# Mutating a minibinder against a bacterial DUF488 protein

A phenylalanine on a helix of the target, a bacterial DUF488 domain-containing protein, offers its ring to both helices of a 63-residue minibinder. All structures and binding changes described here come from computer prediction, not from experiments.

Target sequence: MQRLLCTIGFAGKTAEEFFALLRGAGVQQLIDVRQNRGGQLSGFAKHPDLSFFLRAVEKIEYAHEPLLAPPPELLKSYRKGKDWPAYEAAFLKEMKQREVPEKVDTASWAAKVALLCSEPGPEKCHRRLVADLLADHWRARGDVVEVRHLVSQSDGKARSGGKKARLSHDQAVDH

Starting binder: SLEELSDEELREIMKRLERAMEEVRQRPSDPEDAEDRRGYYRILRSLYRKAKRILQERRRAAQ

The predicted pose of the binder on its target:
């Protein structure tokens, strides 16, 4: 099977950029890999409205895949310590313990999907780790897989290139 | 895309976007969810503004 596996995040993008990236890649289905925190209503209210707009505006299907989300404790620890190598190791260990990706029903997924998270880029986001796991899994089964991290032009500092985060004094995170 | 929708469809989407944005504004603050909340709200607002602009441009073109 031929597959396109994209990743994308909300942060740092206008809606036009976000949808243009999905449209330009021909994404058919968005797989939300964010942790669903708190009660049903907070996560549920976000996801149903997003699903409606994706279908109505771009004809993109939406699904939430909690098996691919980080454990709450790991994400909380990373937000405090900002230790990416430790986060990466623990996340991959958790995915192995969950038997991911084997236990995820990816056979029901469209050929062109995008993994959705909040972070602007893939470099320090579990979506990149999940993308690598899925690509390896599908290739081992004979699929041809392209991995593509969708980033905006305004996010300019390529994932591998410019490491100077911002010369902007902008320590004020956009809240 | 929004440009392919009828005026009626755009108005219906705008009404739903208004309700979704108001719901987000009324939620209790949660620092652990702030980035997701802000990103989601930004997308809703951008879609709303774009739909409104399309309707305004169509109205002008019809005059």
């Amino acid at each position: 099977m031929q597959r396109l596996l994209c990743t994308i995040g909300f942060a740092g993008k206008t809606a036009e950029e976000f949808f243009a990236l999905l449209r330009g890649a021909g994404v058919q289905q968005l797989i939300d890999v964010r942790q669903n925190r708190g009660g049903q209503l907070s996560g549920f209210a976000k996801h149903p409205d997003l699903s409606f707009f994706l279908r109505a505006v771009e004809k993109i299907e939406y699904a939430h895949e909690p098996l691919l989300a980080p454990p709450p404790e790991l994400l909380k620890s990373y937000r405090k310590g900002k230790d990416w190598p430790a986060y990466e190791a623990a996340f991959l260990k958790e995915m192995k313990q969950r038997e991911v990706p084997e236990k995820v029903d990816t056979a029901s997924w469209a050929a062109k999907v995008a993994l959705l998270c909040s972070e602007p880029g893939p470099e320090k986001c579990h979506r990149r780790l999940v993308a690598d796991l899925l690509a390896d899994h599908w290739r081992a089964r004979g699929d041809v897989v392209e991995v593509r991290h969708l980033v905006s032009q305004s996010d300019g500092k390529a994932r591998s290139g410019g490491k100077k985060a911002r010369l902007s004094h902008d320590q004020a995170v956009d809240h | 895309s929004l440009e392919e929708l009828s005026d009626e469809e755009l108005r219906e989407i705008m009404k739903r976007l208004e309700r979704a944005m108001e719901e987000v504004r009324q939620r209790p603050s949660d620092p652990e969810d702030a980035e997701d909340r802000r990103g989601y709200y930004r997308i809703l607002r951008s879609l709303y503004r774009k739909a409104k602009r399309i309707l305004q441009e169509r109205r002008r073109a019809a005059q």

That ring is target Phe53, which meets binder Arg16, Leu17 and Leu44. Nearby, binder Ile43 rests on target Phe10, and binder Leu47 on target Ala15 and Phe19. Each mutant is made from the current lead, initially the starting binder, and compared with it.

## Lys50Trp

Q: What does tryptophan do in place of Lys50, in the binder's second helix?

A: It is predicted to strengthen binding greatly. Lysine only grazes target Glu16, whereas tryptophan lies against Ala15, Glu16 and Phe19, probably covering nonpolar surface that a flexible, charged chain leaves exposed. Binder Glu12 and Ile13 also gain contact with target Phe52 and Phe53, respectively. This mutant becomes the current lead.

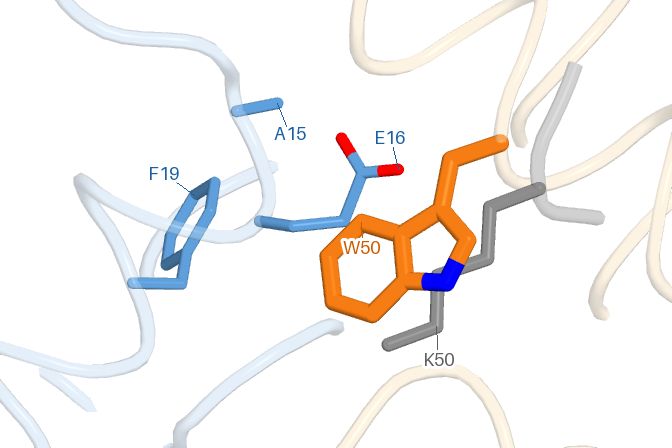
Lys50Trp, with the old side chain in gray, the new one in orange, and target Ala15, Glu16 and Phe19 in blue. Each close-up shows one of several predicted models, with close polar atoms joined by dashes; some don't hold up in repeat predictions, and the text doesn't count them.

## Gly39Ala

Q: What follows from adding a methyl group at Gly39, in the same helix?

A: The mutation is predicted to boost binding. Glycine hardly reaches target Phe10, while alanine sits against Ala11. Binder Glu35 gains a salt bridge to target Arg79, and binder Asp36 trades one with target Arg34 for a hydrogen bond to Gln35. Closer packing and alanine's greater preference for helices may both help. The current lead now carries Lys50Trp + Gly39Ala.

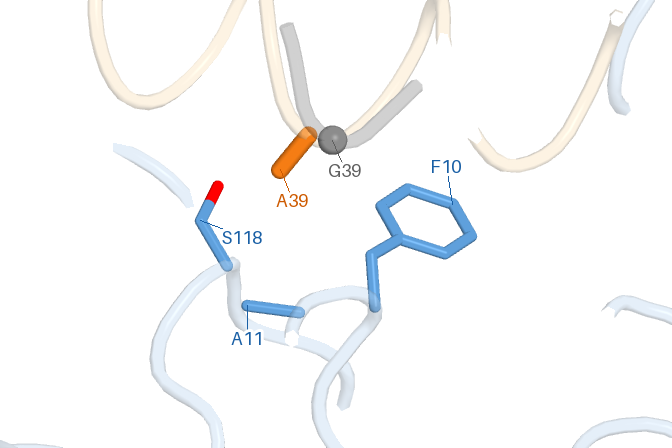
Gly39Ala beside target Phe10, Ala11 and Ser118.

## Arg16Lys

Q: Can lysine stand in for Arg16, in the binder's first helix?

A: Binding is predicted to stay about the same. Arginine makes a salt bridge with target Asp49, hydrogen-bonds to the Pro48 backbone and leans on Phe52 and Phe53. Lysine keeps only the ring contacts, suggesting that the polar links add little. The current lead keeps arginine.

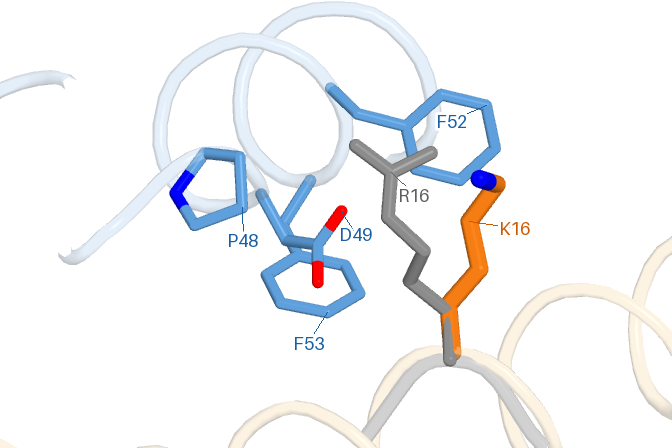
Arg16Lys with target Pro48, Asp49, Phe52 and Phe53.

## Glu32Lys

Q: What happens when the charge of Glu32, in the binder's connecting loop, is reversed?

A: Little change in binding is predicted. Glutamate pairs with target Lys76; lysine pairs with target Glu73 instead, while lying near the like-charged Arg37. This mixed surface seems to offer either charge a partner. The mutation is not kept.

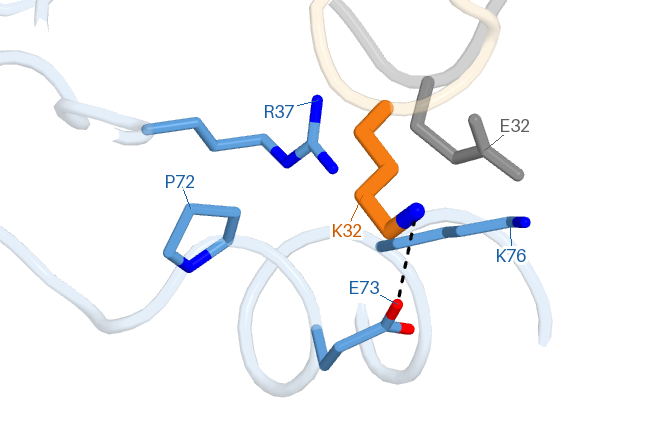
Glu32Lys among target Arg37, Pro72, Glu73 and Lys76.

## Glu35Gln

Q: How does the binder respond to neutral glutamine in place of Glu35, in its second helix?

A: Predicted binding holds steady. The salt bridge to target Arg79 becomes a hydrogen bond and the side chains stay together, so the charge appears optional. The current lead retains glutamate.

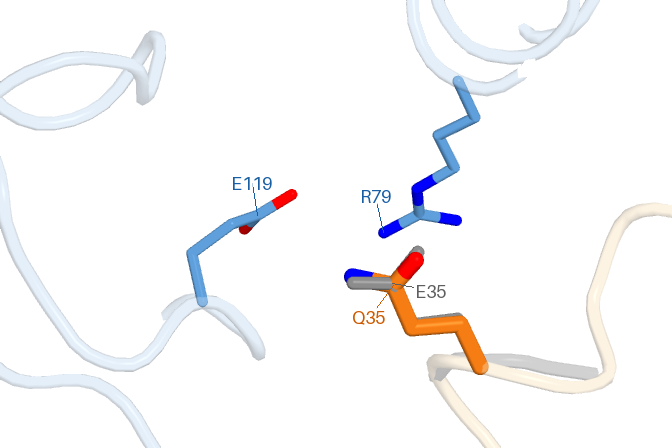
Glu35Gln near target Arg79 and Glu119.

## Glu32Met

Q: What about nonpolar methionine at binder position 32?

A: This mutant is predicted to bind about as well as the current lead. Methionine gives up glutamate's contacts with target Arg37 and Lys76 and finds no lasting partner, while binder Glu35 picks up a salt bridge to target Lys82. Position 32 seems to contribute little, and glutamate stays.

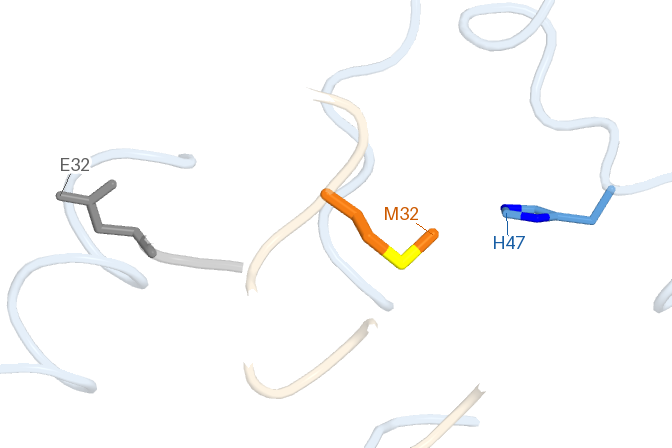
Glu32Met, with the old binder overlaid on the new pose and target His47 drawn.

## Arg37Gln

Q: What comes of replacing binder Arg37, in the second helix, with glutamine?

A: The prediction shows essentially unchanged binding. Arginine only brushes target Gln40, whereas glutamine rests on Phe44. That new contact brings no net benefit, and the mutation is dropped.

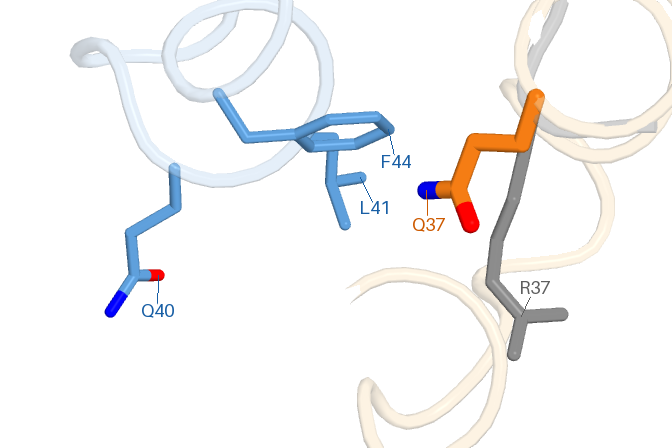
Arg37Gln near target Gln40, Leu41 and Phe44.

## Glu3Asn

Q: Does asparagine in place of Glu3, near the binder's N-terminus, make a difference?

A: Binding is predicted to remain level. Glutamate lies near the like-charged target Glu16, and asparagine makes no persistent contact. Any repulsion is probably mild in this loop, so the current lead stands.

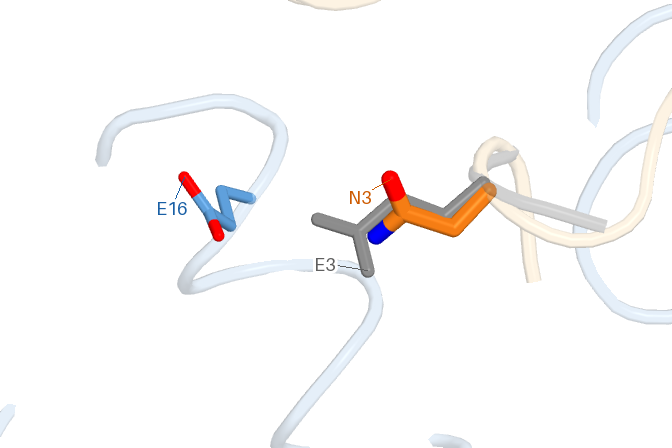
Glu3Asn and target Glu16.

## Leu17Phe

Q: How does phenylalanine fare in place of Leu17, in the binder's first helix?

A: It is predicted to weaken binding sharply. Both side chains touch target Phe53, but in the mutant binder Ile13 leaves target Ala56, and binder Asp36 loses its hydrogen bond to target Gln35. The larger, rigid ring may disturb how the helices sit on the target. Leucine stays.

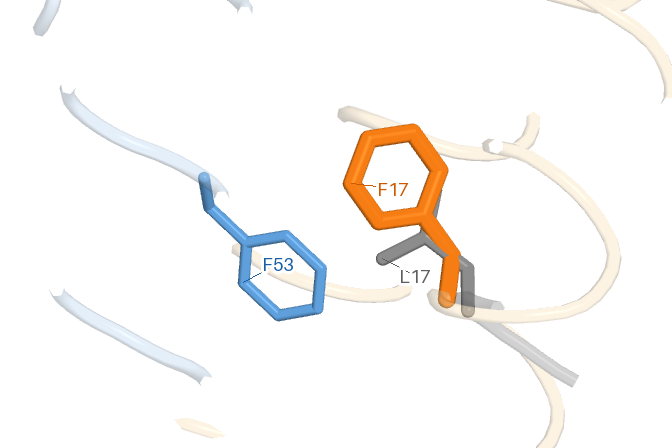
Leu17Phe against target Phe53.

## Arg16Trp

Q: What does tryptophan do at binder position 16?

A: The mutation is predicted to diminish binding greatly. Arginine fits along target Pro48, Asp49, Phe52 and Phe53, but this mutant cannot be placed reliably on the target, so its contacts offer no explanation. The bulky ring may simply not fit. The current lead is unchanged.

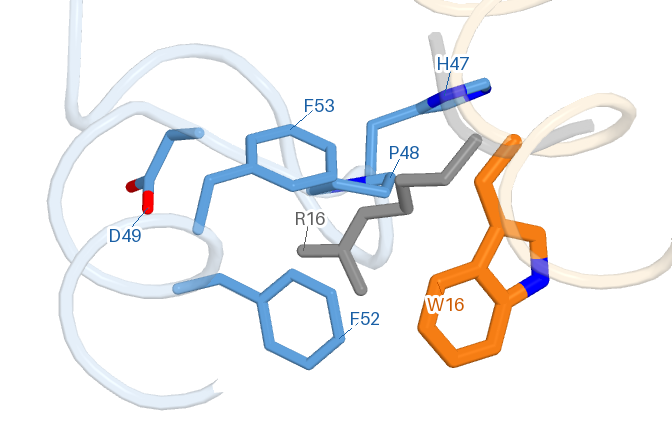
Arg16Trp with target His47, Pro48, Asp49, Phe52 and Phe53.

## Tyr40Val

Q: What if Tyr40, in the binder's second helix, shrinks to valine?

A: No appreciable shift in binding is predicted. Tyrosine touches target Phe10 and Leu50, while valine keeps only Phe10. Binder Glu35 loses its salt bridge to target Arg79, but binder Asp33 pairs with target Arg37 and Arg79, perhaps compensating. The current lead keeps tyrosine.

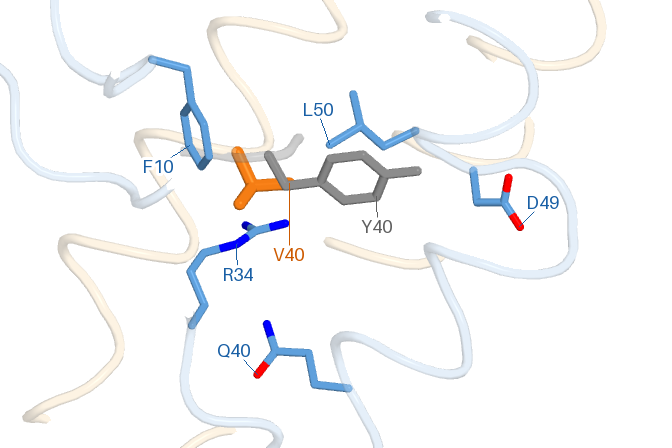
Tyr40Val among target Phe10, Arg34, Gln40, Asp49 and Leu50.

## Ser46Asp

Q: What is the effect of aspartate in place of Ser46, also in the binder's second helix?

A: It is predicted to weaken binding. Both residues touch target Thr14 and Ala15 and hydrogen-bond to the Ala15 backbone, so the local contacts do not explain the loss. One possibility is the cost of partly shielding a charge from water without a salt bridge in return. Serine is retained.

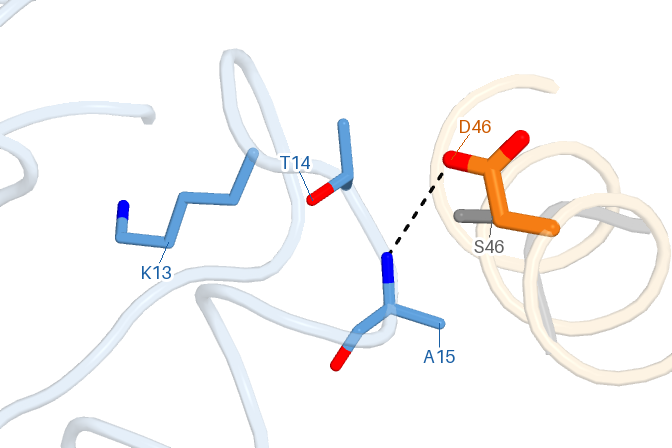
Ser46Asp beside target Lys13, Thr14 and Ala15.

## Arg16Tyr

Q: How does tyrosine behave at binder position 16?

A: This mutant is predicted to diminish binding severely. Tyrosine still meets target Phe52 and Phe53 but lacks arginine's links to Pro48 and Asp49. Lysine also lacks them, at no apparent cost, so the ring is the likelier cause. Binder Ile13 and Ala20 lose contact with target Ala56 and Phe53, respectively, as though the first helix were nudged away. Arginine stays.

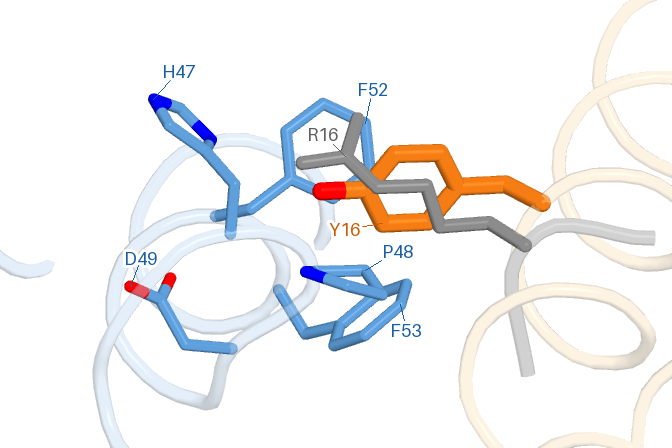
Arg16Tyr with target His47, Pro48, Asp49, Phe52 and Phe53.

## Ile43Met

Q: What does methionine bring in place of Ile43, in the binder's second helix?

A: Predicted binding is about equal to that of the current lead. Methionine keeps isoleucine's contacts with target Phe10 and Phe18 and extends to Lys13, Thr14 and Ala15, while binder Leu47 loses target Val57. Either hydrophobic side chain seems adequate, and isoleucine remains.

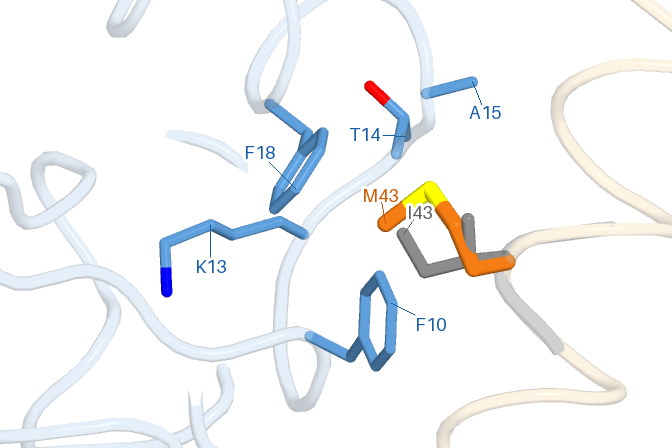
Ile43Met among target Phe10, Lys13, Thr14, Ala15 and Phe18.

## Glu3Leu

Q: How does leucine compare with glutamate at binder position 3?

A: It is predicted to leave binding much as it is. Like asparagine, leucine removes the negative charge near target Glu16 without forming a stable contact. The position appears peripheral, and the mutation is set aside.

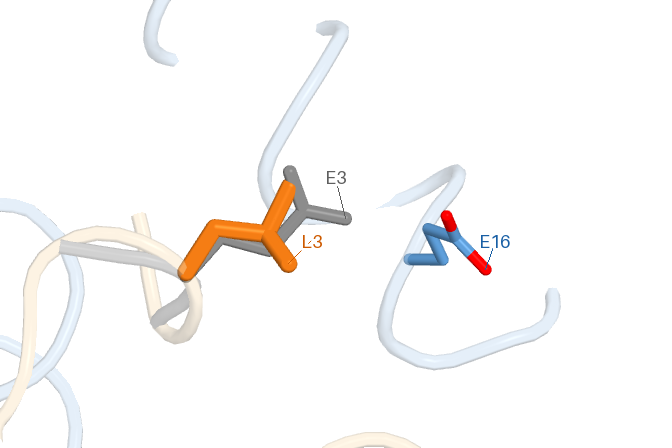
Glu3Leu and target Glu16.

## Arg16Ala

Q: What happens when binder Arg16 is cut back to alanine?

A: Binding is predicted to be largely unaffected. Alanine loses the salt bridge and hydrogen bond, yet touches target Pro48, Phe52 and Phe53. Taken with the other mutations here, this suggests that the site accepts small or flexible side chains but not bulky rings. The current lead keeps arginine.

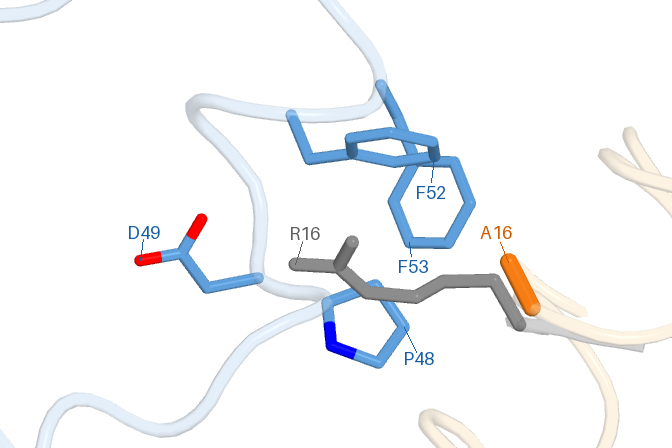
Arg16Ala with target Pro48, Asp49, Phe52 and Phe53.

## Leu5Gln

Q: What results from glutamine in place of Leu5, in the binder's N-terminal loop?

A: The predicted effect on binding is negligible. Leucine skims target Ala56, while glutamine hydrogen-bonds to its backbone. An exposed hydrogen bond may do little more than replace one with water. The mutation is not carried forward.

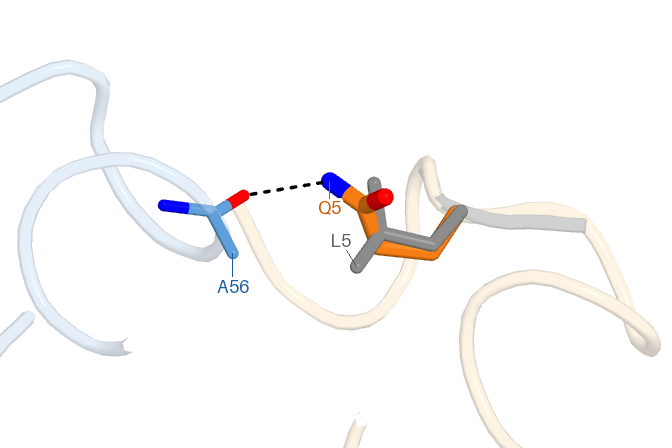
Leu5Gln beside target Ala56.

## What this target wants from a binder

The best design is Lys50Trp + Gly39Ala, which is predicted to bind much more strongly than the starting binder, with a confidently modelled interface.

Final binder: SLEELSDEELREIMKRLERAMEEVRQRPSDPEDAEDRRAYYRILRSLYRWAKRILQERRRAAQ

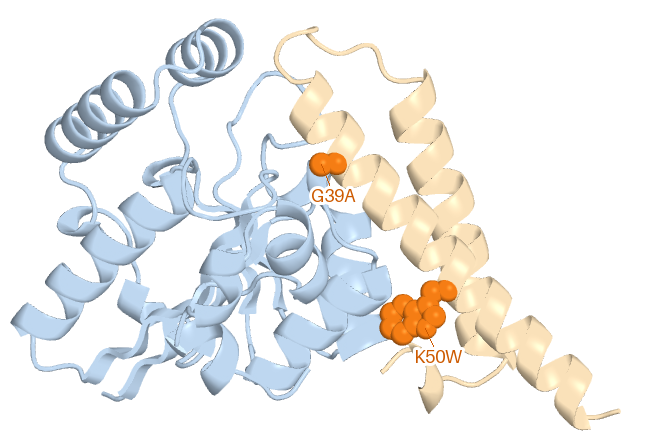
The final complex, with the target in pale blue, the binder in pale orange, and the Lys50Trp and Gly39Ala side chains as orange spheres.

The predictions favor a well-fitted nonpolar interface. At binder position 50 they favor tryptophan, covering target Ala15, Glu16 and Phe19, and at position 39 alanine, against target Ala11. Binder Ile13, Leu17, Ala20, Leu44 and Leu47 surround target Phe53, though among these only Leu17 is probed by mutation. Binder positions 40 and 43 cover target Phe10, and each accepts the other hydrophobic side chain tried.

The polar edge appears forgiving: the mutations at binder positions 3, 5, 32, 35 and 37 scarcely alter predicted binding, and position 16 takes arginine, lysine or alanine. The predictions favor avoiding aromatic rings at binder positions 16 and 17, beside target Phe53, and keeping small, neutral serine rather than aspartate at position 46.